Researcher: The target is a DUF1651 domain-containing protein from Vulcanococcus sp.

Target sequence: MRKQAWIQDPKTASTARFHWDPKSWSQVPWYFVDSGRPLTGAPPLLKTRRHMRRNDARKLWLALKERGWRPVKPQWGADVDP

Starting nanobody, numbered sequentially along the chain: QVQLVESGGGSVQAGGSLRLSCAASGNTFNIVFMGWFRQGPGKEREGVASIDTRSGSTYYTDSVKGRFTISQDNAKNTIYLQMNSLKPEDTAMYFCAGLALSGKLGGVPYSITYWGRGTQVTVSS

In silico complex, binder last:
Amino acid sequence: MRKQAWIQDPKTASTARFHWDPKSWSQVPWYFVDSGRPLTGAPPLLKTRRHMRRNDARKLWLALKERGWRPVKPQWGADVDP
Amino acid sequence: QVQLVESGGGSVQAGGSLRLSCAASGNTFNIVFMGWFRQGPGKEREGVASIDTRSGSTYYTDSVKGRFTISQDNAKNTIYLQMNSLKPEDTAMYFCAGLALSGKLGGVPYSITYWGRGTQVTVSS
Repeated sequence: MRKQAWIQDPKTASTARFHWDPKSWSQVPWYFVDSGRPLTGAPPLLKTRRHMRRNDARKLWLALKERGWRPVKPQWGADVDP
Repeated sequence: QVQLVESGGGSVQAGGSLRLSCAASGNTFNIVFMGWFRQGPGKEREGVASIDTRSGSTYYTDSVKGRFTISQDNAKNTIYLQMNSLKPEDTAMYFCAGLALSGKLGGVPYSITYWGRGTQVTVSS
């Protein structure tokens, strides 16, 4: 999985940002999965940051694609955290 | 759901020692890692030391190896950071953190990090 990837439900605009956390928690890298929804003309509605191991993050990404979520460009700033 | 309370911060001269404590309360059963992070003036928050609460395995960032020791008291849901040979560059707000297995999303397990409010450590020359 790349350093950062974004996926979004076209029906609801619910968005998940997947990004690697090389400095957190363990000698083994963890992925952040940040959930939120971008808003036009306003700060994004950020919900949660979840930690997953790399393989679990990959499984979730594939499950979201199967549900109809589609990769998108970044939806909020890389330094904006939930 | 999980609350973390740090104590033991303060001011000390270079070469001195401090011992930080962090007591966890609430739903602590699912905490898989506990540890210490710090944020110095104008710097990003960085990991300092952590412990796998089940195995006892520890991790230290390079700048503190040999000087800091993380330990745990499982009976009290408490971790400690013994800080020896302190240097001015160790000056920072020190945060206790706990990584807790918190559920599943789409059948996939995930964890959440809980943060304490932090305790200030100041090391003067």

Modeller: All structures and effects on binding here are computed predictions, not measurements.

Researcher: The first candidate is T58L/Y110V. The binder's Thr58, in CDR2, grazes target Gln27, while Tyr110 in CDR3 lies against target Arg50 and Met52. What happens?

Modeller: It ranks lower than the starting design, with no reliable binding pose. Valine may be too short to replace the aromatic ring, though T58L could also contribute.

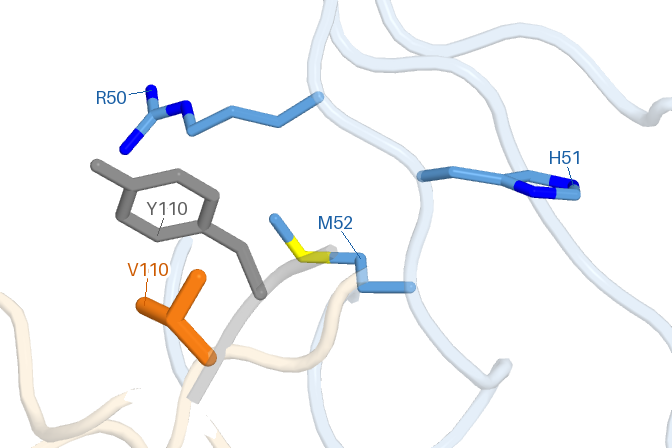
Y110V beside target Arg50, His51 and Met52, with the old side chain gray, the new one orange and target residues blue. These views use one predicted model apiece and draw its polar contacts as dashes; only those that persist from model to model count as bonds in the text.

Researcher: What about P109R/Y110D? That changes the same tyrosine and neighbouring Pro109, which touches target Asp56.

Modeller: This also ranks lower, and its placement is uncertain. The new charges look complementary to the target's Asp56 and Arg50, but may not repay the loss of proline's rigidity and tyrosine's broad surface.

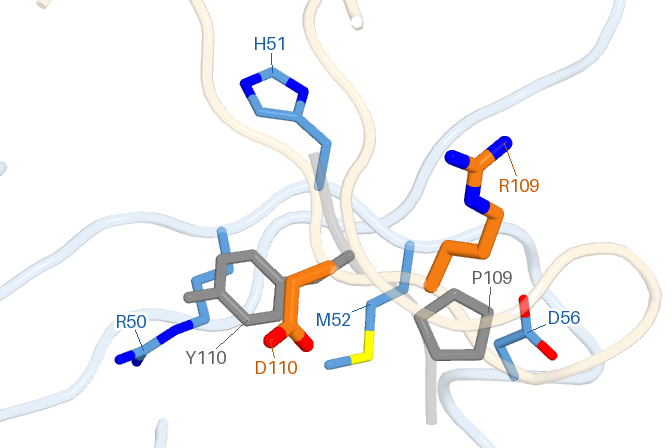
P109R/Y110D, overlaid on the earlier pose, near target Arg50, His51, Met52 and Asp56.

Researcher: And G35L/S111D? Gly35 in CDR1 brushes target Trp25, and Ser111 in CDR3 forms a backbone-to-backbone hydrogen bond with target His51.

Modeller: The pair ranks far lower, without a trustworthy pose. Leucine might crowd the tryptophan, or aspartate might bring a poorly accommodated charge to the target's strand.

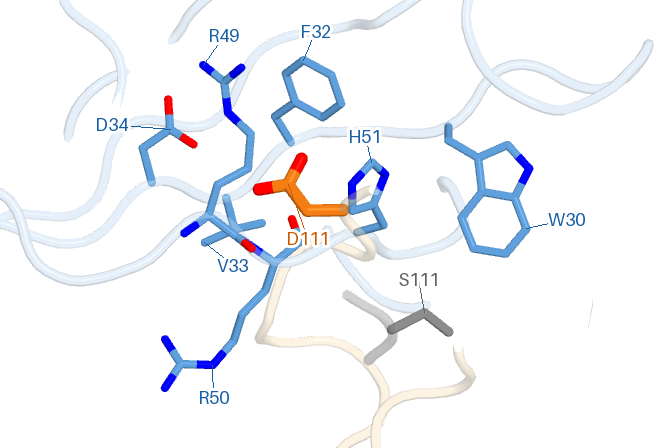
S111D, overlaid on the earlier pose, near target Trp30, Arg50 and His51.

Researcher: How does G106L/T113I fare? In CDR3, Gly106 has no consistent contact, while Thr113 touches and hydrogen-bonds to target Trp25 and His51.

Modeller: It ranks far higher and becomes the incumbent. Leu106 reaches Leu60, Ala63, Leu64 and Arg67 on the target's helix. Ile113 keeps contact with His51 but gives up the hydrogen bonds. Covering that largely nonpolar helical patch plausibly explains the gain, although neither substitution is tested alone.

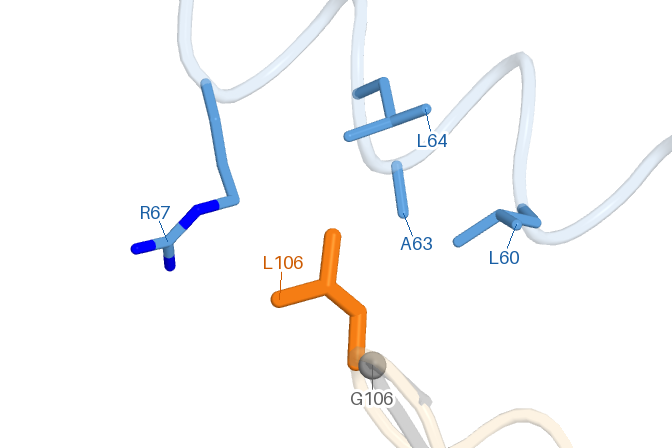
G106L beside target Leu60, Ala63, Leu64 and Arg67.

Researcher: Consider L99P/Y110F. The binder's Leu99, in CDR3, meets target Trp25, Trp30 and His51, and Tyr110 sits against Arg50 and Met52.

Modeller: No dependable pose emerges, and it ranks far lower than the incumbent. Phenylalanine removes only a hydroxyl, so I suspect proline distorts the base of the loop, but the hydroxyl could matter too.

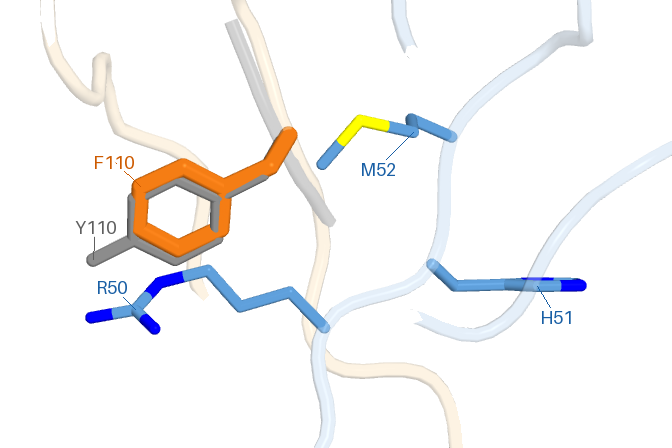
Y110F beside target Arg50, His51 and Met52.

Researcher: What does M34L/S50P do? Met34 in CDR1 makes no regular contact, and Ser50 in CDR2 touches target Trp25.

Modeller: This one ranks higher and is carried forward. Pro50 contacts both Trp25 and Val28 of the target, and Leu34 just reaches Trp25. The binder's Trp36 gains a backbone hydrogen bond to Trp25, and Ser111 another to His51. Target Trp30 gains binder Phe37 but loses Phe33 and Leu99, which also leaves His51. A compact nonpolar ring may help seat the target's loop.

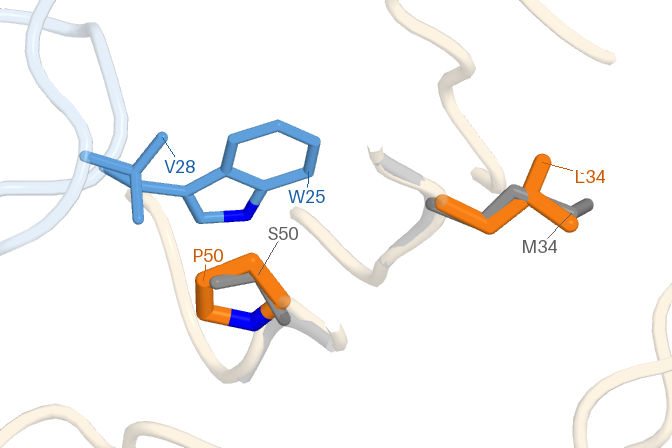
M34L/S50P near target Trp25 and Val28, with the old binder overlaid on the new pose.

Researcher: Then P50Y/S111Q? Pro50 rests on target Trp25 and Val28, while Ser111 has its backbone bonds to target His51.

Modeller: It ranks far lower. Gln111 preserves those bonds, and Tyr50 even adds contact and a hydrogen bond with target Gln27, while binder Tyr59 loses Val28. The contacts don't explain so large a drop.

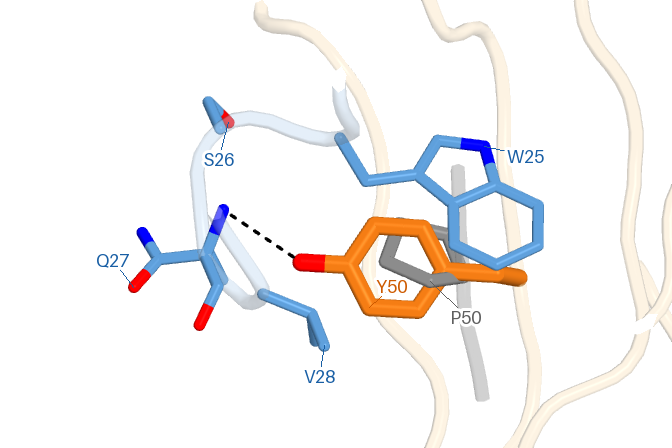
P50Y beside target Trp25, Ser26, Gln27 and Val28.

Researcher: What about L106H/V108L in CDR3? Leu106 covers the target's helical patch, and Val108 contacts target Met52, Asp56, Lys59 and Leu60.

Modeller: The candidate ranks far lower, and the pose shifts. His106 finds no stable partner, Leu108 moves to target Leu46, and binder Leu105 leaves Arg50. A polar ring probably suits the patch poorly, and the longer leucine may not fit valine's place.

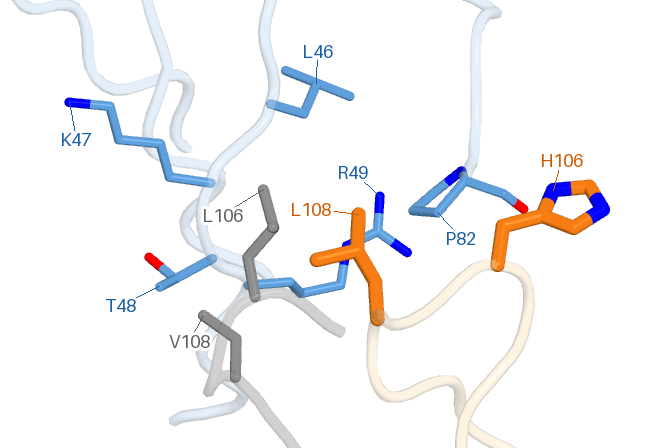
L106H/V108L near target Leu46, Lys47, Thr48, Arg49 and Pro82, with the old binder overlaid on the new pose.

Researcher: And L105N/I113L? In CDR3, Leu105 touches target Arg50 and Leu60, and Ile113 now touches target Trp30 and His51.

Modeller: It ranks about level, so the incumbent stays. Leu113 keeps both partners, while Asn105 keeps only Leu60. Binder Ser111 loses one bond to His51, but Tyr110 gains a hydrogen bond to Arg50, and Leu99 regains Trp30 and His51. These changes may cancel out.

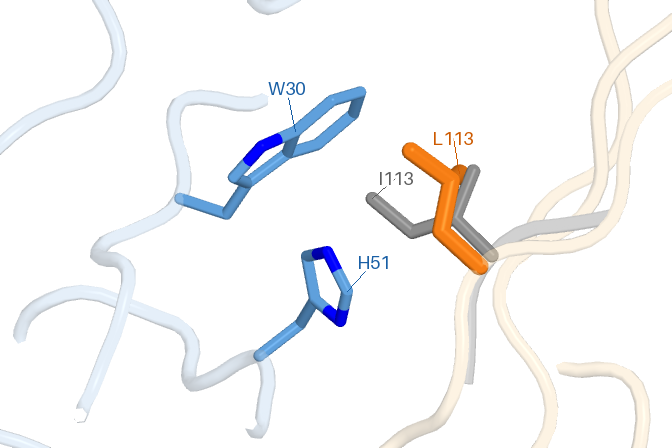
I113L beside target Trp30 and His51.

Researcher: How about S111I/I112T? Ser111 bonds to target His51 through the backbone, and neighbouring Ile112 only skims that histidine.

Modeller: Ranking higher, it takes over as the incumbent. Ile111 retains the backbone-to-backbone bond and trades the other for packing against His51, while Thr112 makes no lasting contact. Binder Leu99 picks up Trp25 and Trp30, and Leu105 picks up Met52. Isoleucine favors an extended backbone, which may suit pairing with the target's strand, though T112 could share the credit.

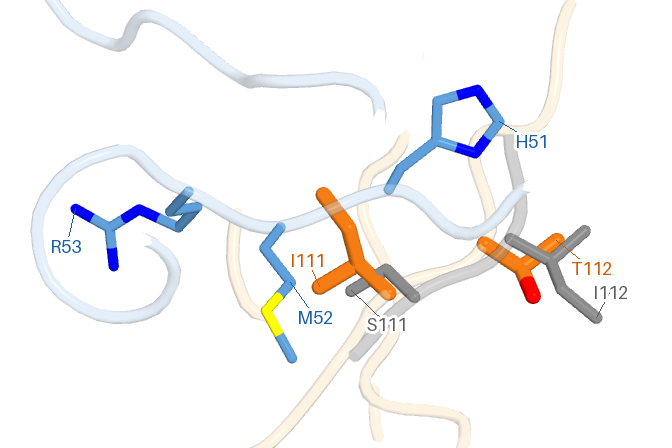
S111I/I112T near target His51, Met52 and Arg53.

Researcher: What comes of L99I/V108W? Leu99 lies against target Trp25 and Trp30, and Val108 against target Met52, Asp56, Lys59 and Leu60.

Modeller: The ranking is essentially unchanged, and the incumbent remains. Ile99 keeps both tryptophans, but Trp108 touches only Lys59, and binder Leu105 and Tyr110 lose Met52. The contacts alone don't show why those losses are tolerated.

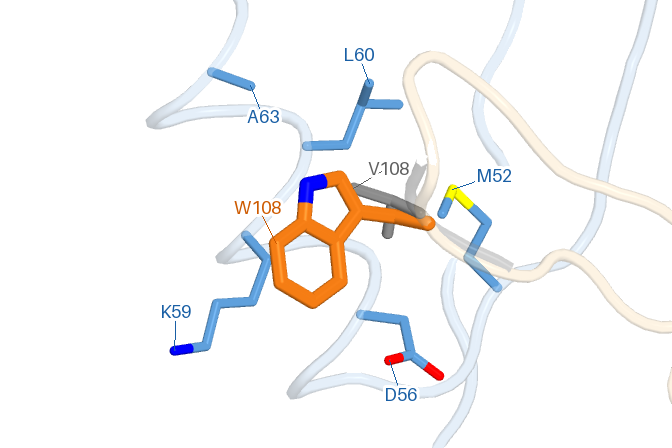
V108W beside target Met52, Asp56, Lys59, Leu60 and Ala63.

Researcher: Take G35S/Y59W. Gly35 lightly touches target Trp25, and Tyr59 in CDR2 lies along target Gln27 and Val28.

Modeller: That ranks far lower. Trp59 keeps both contacts, but Ser35 has no steady one. Binder Trp36 loses its backbone bond to Trp25, Ala97 loses that tryptophan too, and Phe37 leaves Ser24. Even a small side chain at position 35 may displace the target's loop.

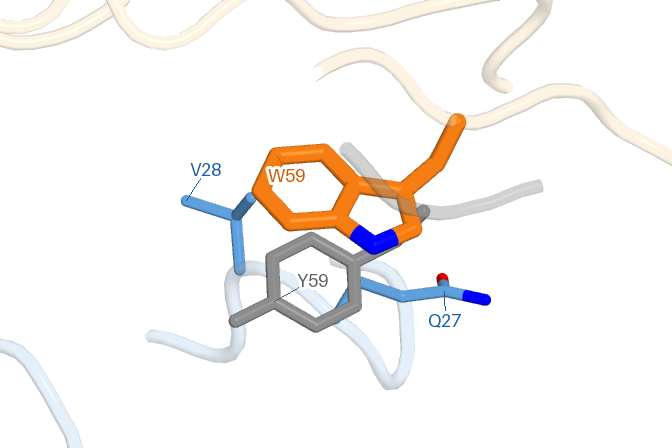
Y59W beside target Gln27 and Val28.

Researcher: And G35T/I113L? That replaces the same glycine beside target Trp25, plus the isoleucine against target Trp30 and His51.

Modeller: Again it ranks far lower. Thr35 presses against Trp25, binder Trp36 loses its bond, and Phe37 loses Ser24 and Trp30. Leu113 retains only Trp30. Since I113L was tolerated in an earlier combination, crowding at position 35 is the likelier cause.

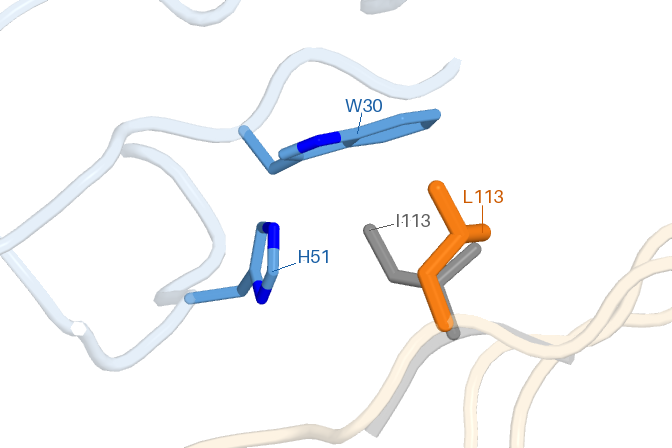
I113L near target Trp30 and His51.

Researcher: What about L34F/P50V? The binder's Leu34 has marginal contact with target Trp25, and Pro50 meets Trp25 and Val28.

Modeller: It ranks far lower than the incumbent. Val50 keeps both partners, but Phe34 has none, and the binder loses the Trp36 bond and its contacts from Phe37 to Ser24 and Tyr59 to Gln27. Target Lys23 now touches binder Trp115 and lies near the like-charged Arg45. Either substitution might unsettle the target's loop.

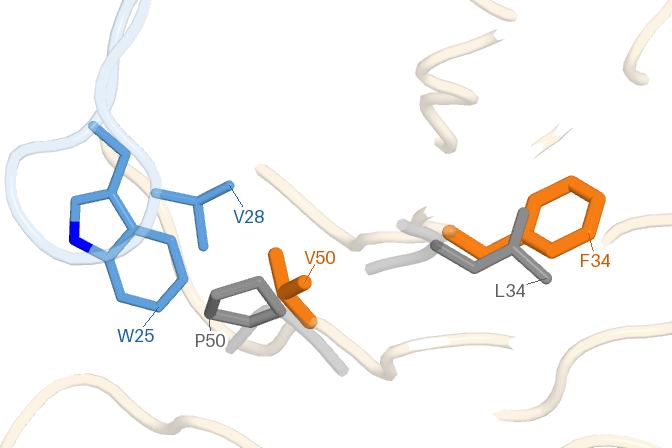
L34F/P50V near target Trp25 and Val28.

Researcher: How does L106I/I113E do? Leu106 spans target Leu60, Ala63, Leu64 and Arg67, and Ile113 adjoins target Trp30 and His51.

Modeller: It ranks far lower, with no convincing placement. Burying glutamate beside a tryptophan is probably costly, and isoleucine's different branching may fit the helix less well.

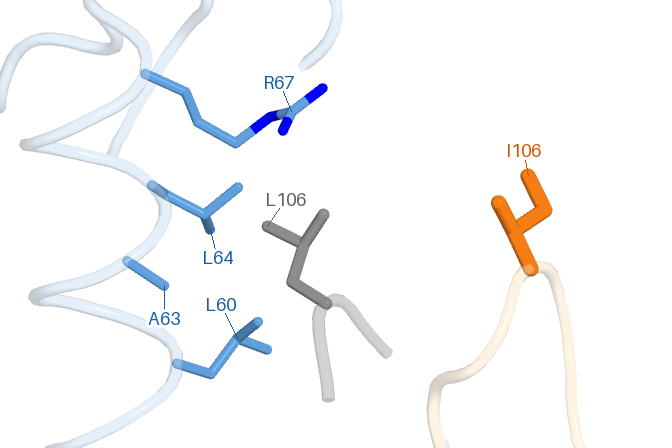
L106I, overlaid on the earlier pose, beside target Leu60, Ala63, Leu64 and Arg67.

Researcher: And G35V/P109G? Gly35 borders target Trp25, and Pro109 touches target Asp56.

Modeller: Here the pose is unresolved and the candidate ranks far lower. Valine would fit the pattern of crowding at position 35, while glycine could loosen CDR3.

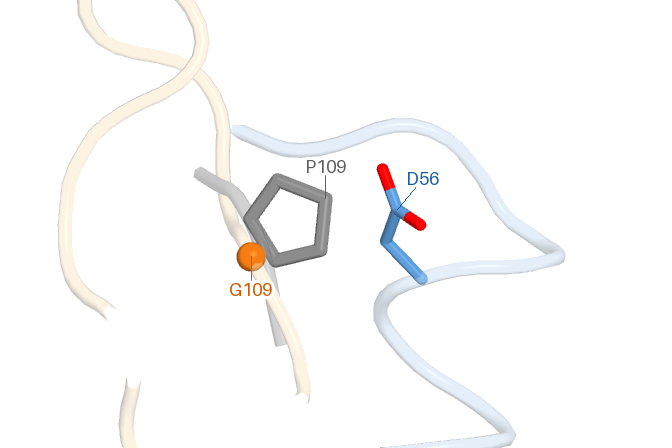
P109G beside target Asp56.

Researcher: What of P50I/I111Y? Pro50 contacts target Trp25 and Val28, while Ile111 both touches target His51 and bonds to its backbone.

Modeller: The combination ranks far lower. Ile50 keeps both contacts, and Tyr111 adds a hydrogen bond to His51 and reaches target Arg53. However, binder Leu99 loses both tryptophans, which may outweigh those gains.

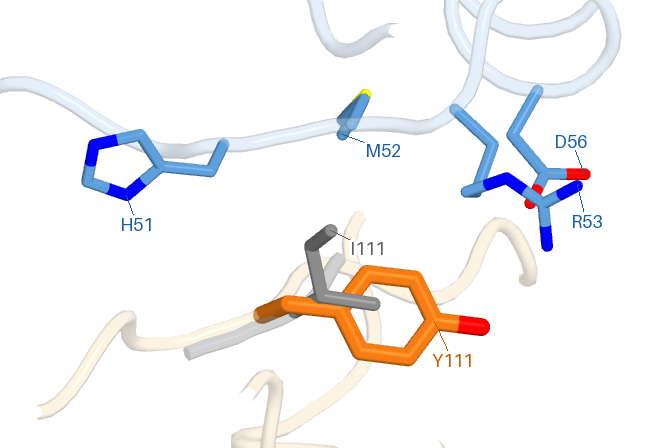
I111Y beside target His51, Met52, Arg53 and Asp56.

Researcher: Which design is best overall?

Modeller: The one carrying M34L/S50P/G106L/S111I/I112T/T113I. It ranks far higher than the start, and its predicted interface is confident.

Its sequence is: QVQLVESGGGSVQAGGSLRLSCAASGNTFNIVFLGWFRQGPGKEREGVAPIDTRSGSTYYTDSVKGRFTISQDNAKNTIYLQMNSLKPEDTAMYFCAGLALSGKLLGVPYITIYWGRGTQVTVSS

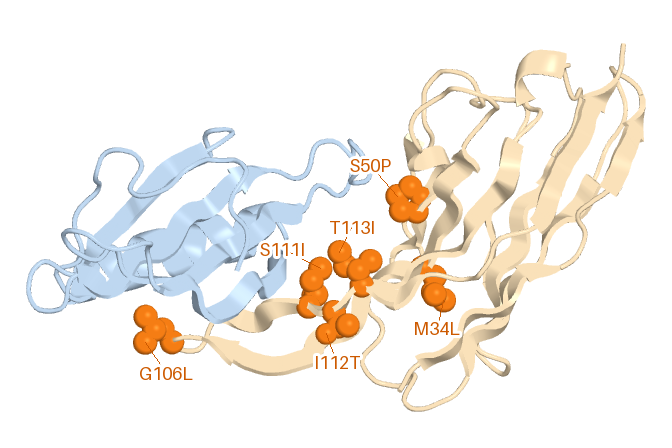
The final complex, with the target pale blue, the binder pale orange and side chains that differ from the start as orange spheres.

Researcher: So what does this target want from a binder?

Modeller: The predictions favor nonpolar coverage of three areas. Around target Trp25, Val28 and Trp30, they favor the binder's Phe37, Pro50 and aliphatic residues at 99 and 113, with Gly35 leaving room for Trp36's backbone bond. Along the target's Arg50 to Met52 strand, they favor Tyr110 and a backbone-paired Ile111. On the helix, they favor Leu106 over Leu60, Ala63 and Leu64, with Pro109 by Asp56, while positions 105 and 108 seem more forgiving.

They argue against any side chain at 35, replacing Pro50, Pro109 or Tyr110, histidine at 106, and acidic residues at 110, 111 or 113. Because every substitution comes paired, these single-position preferences remain inferences.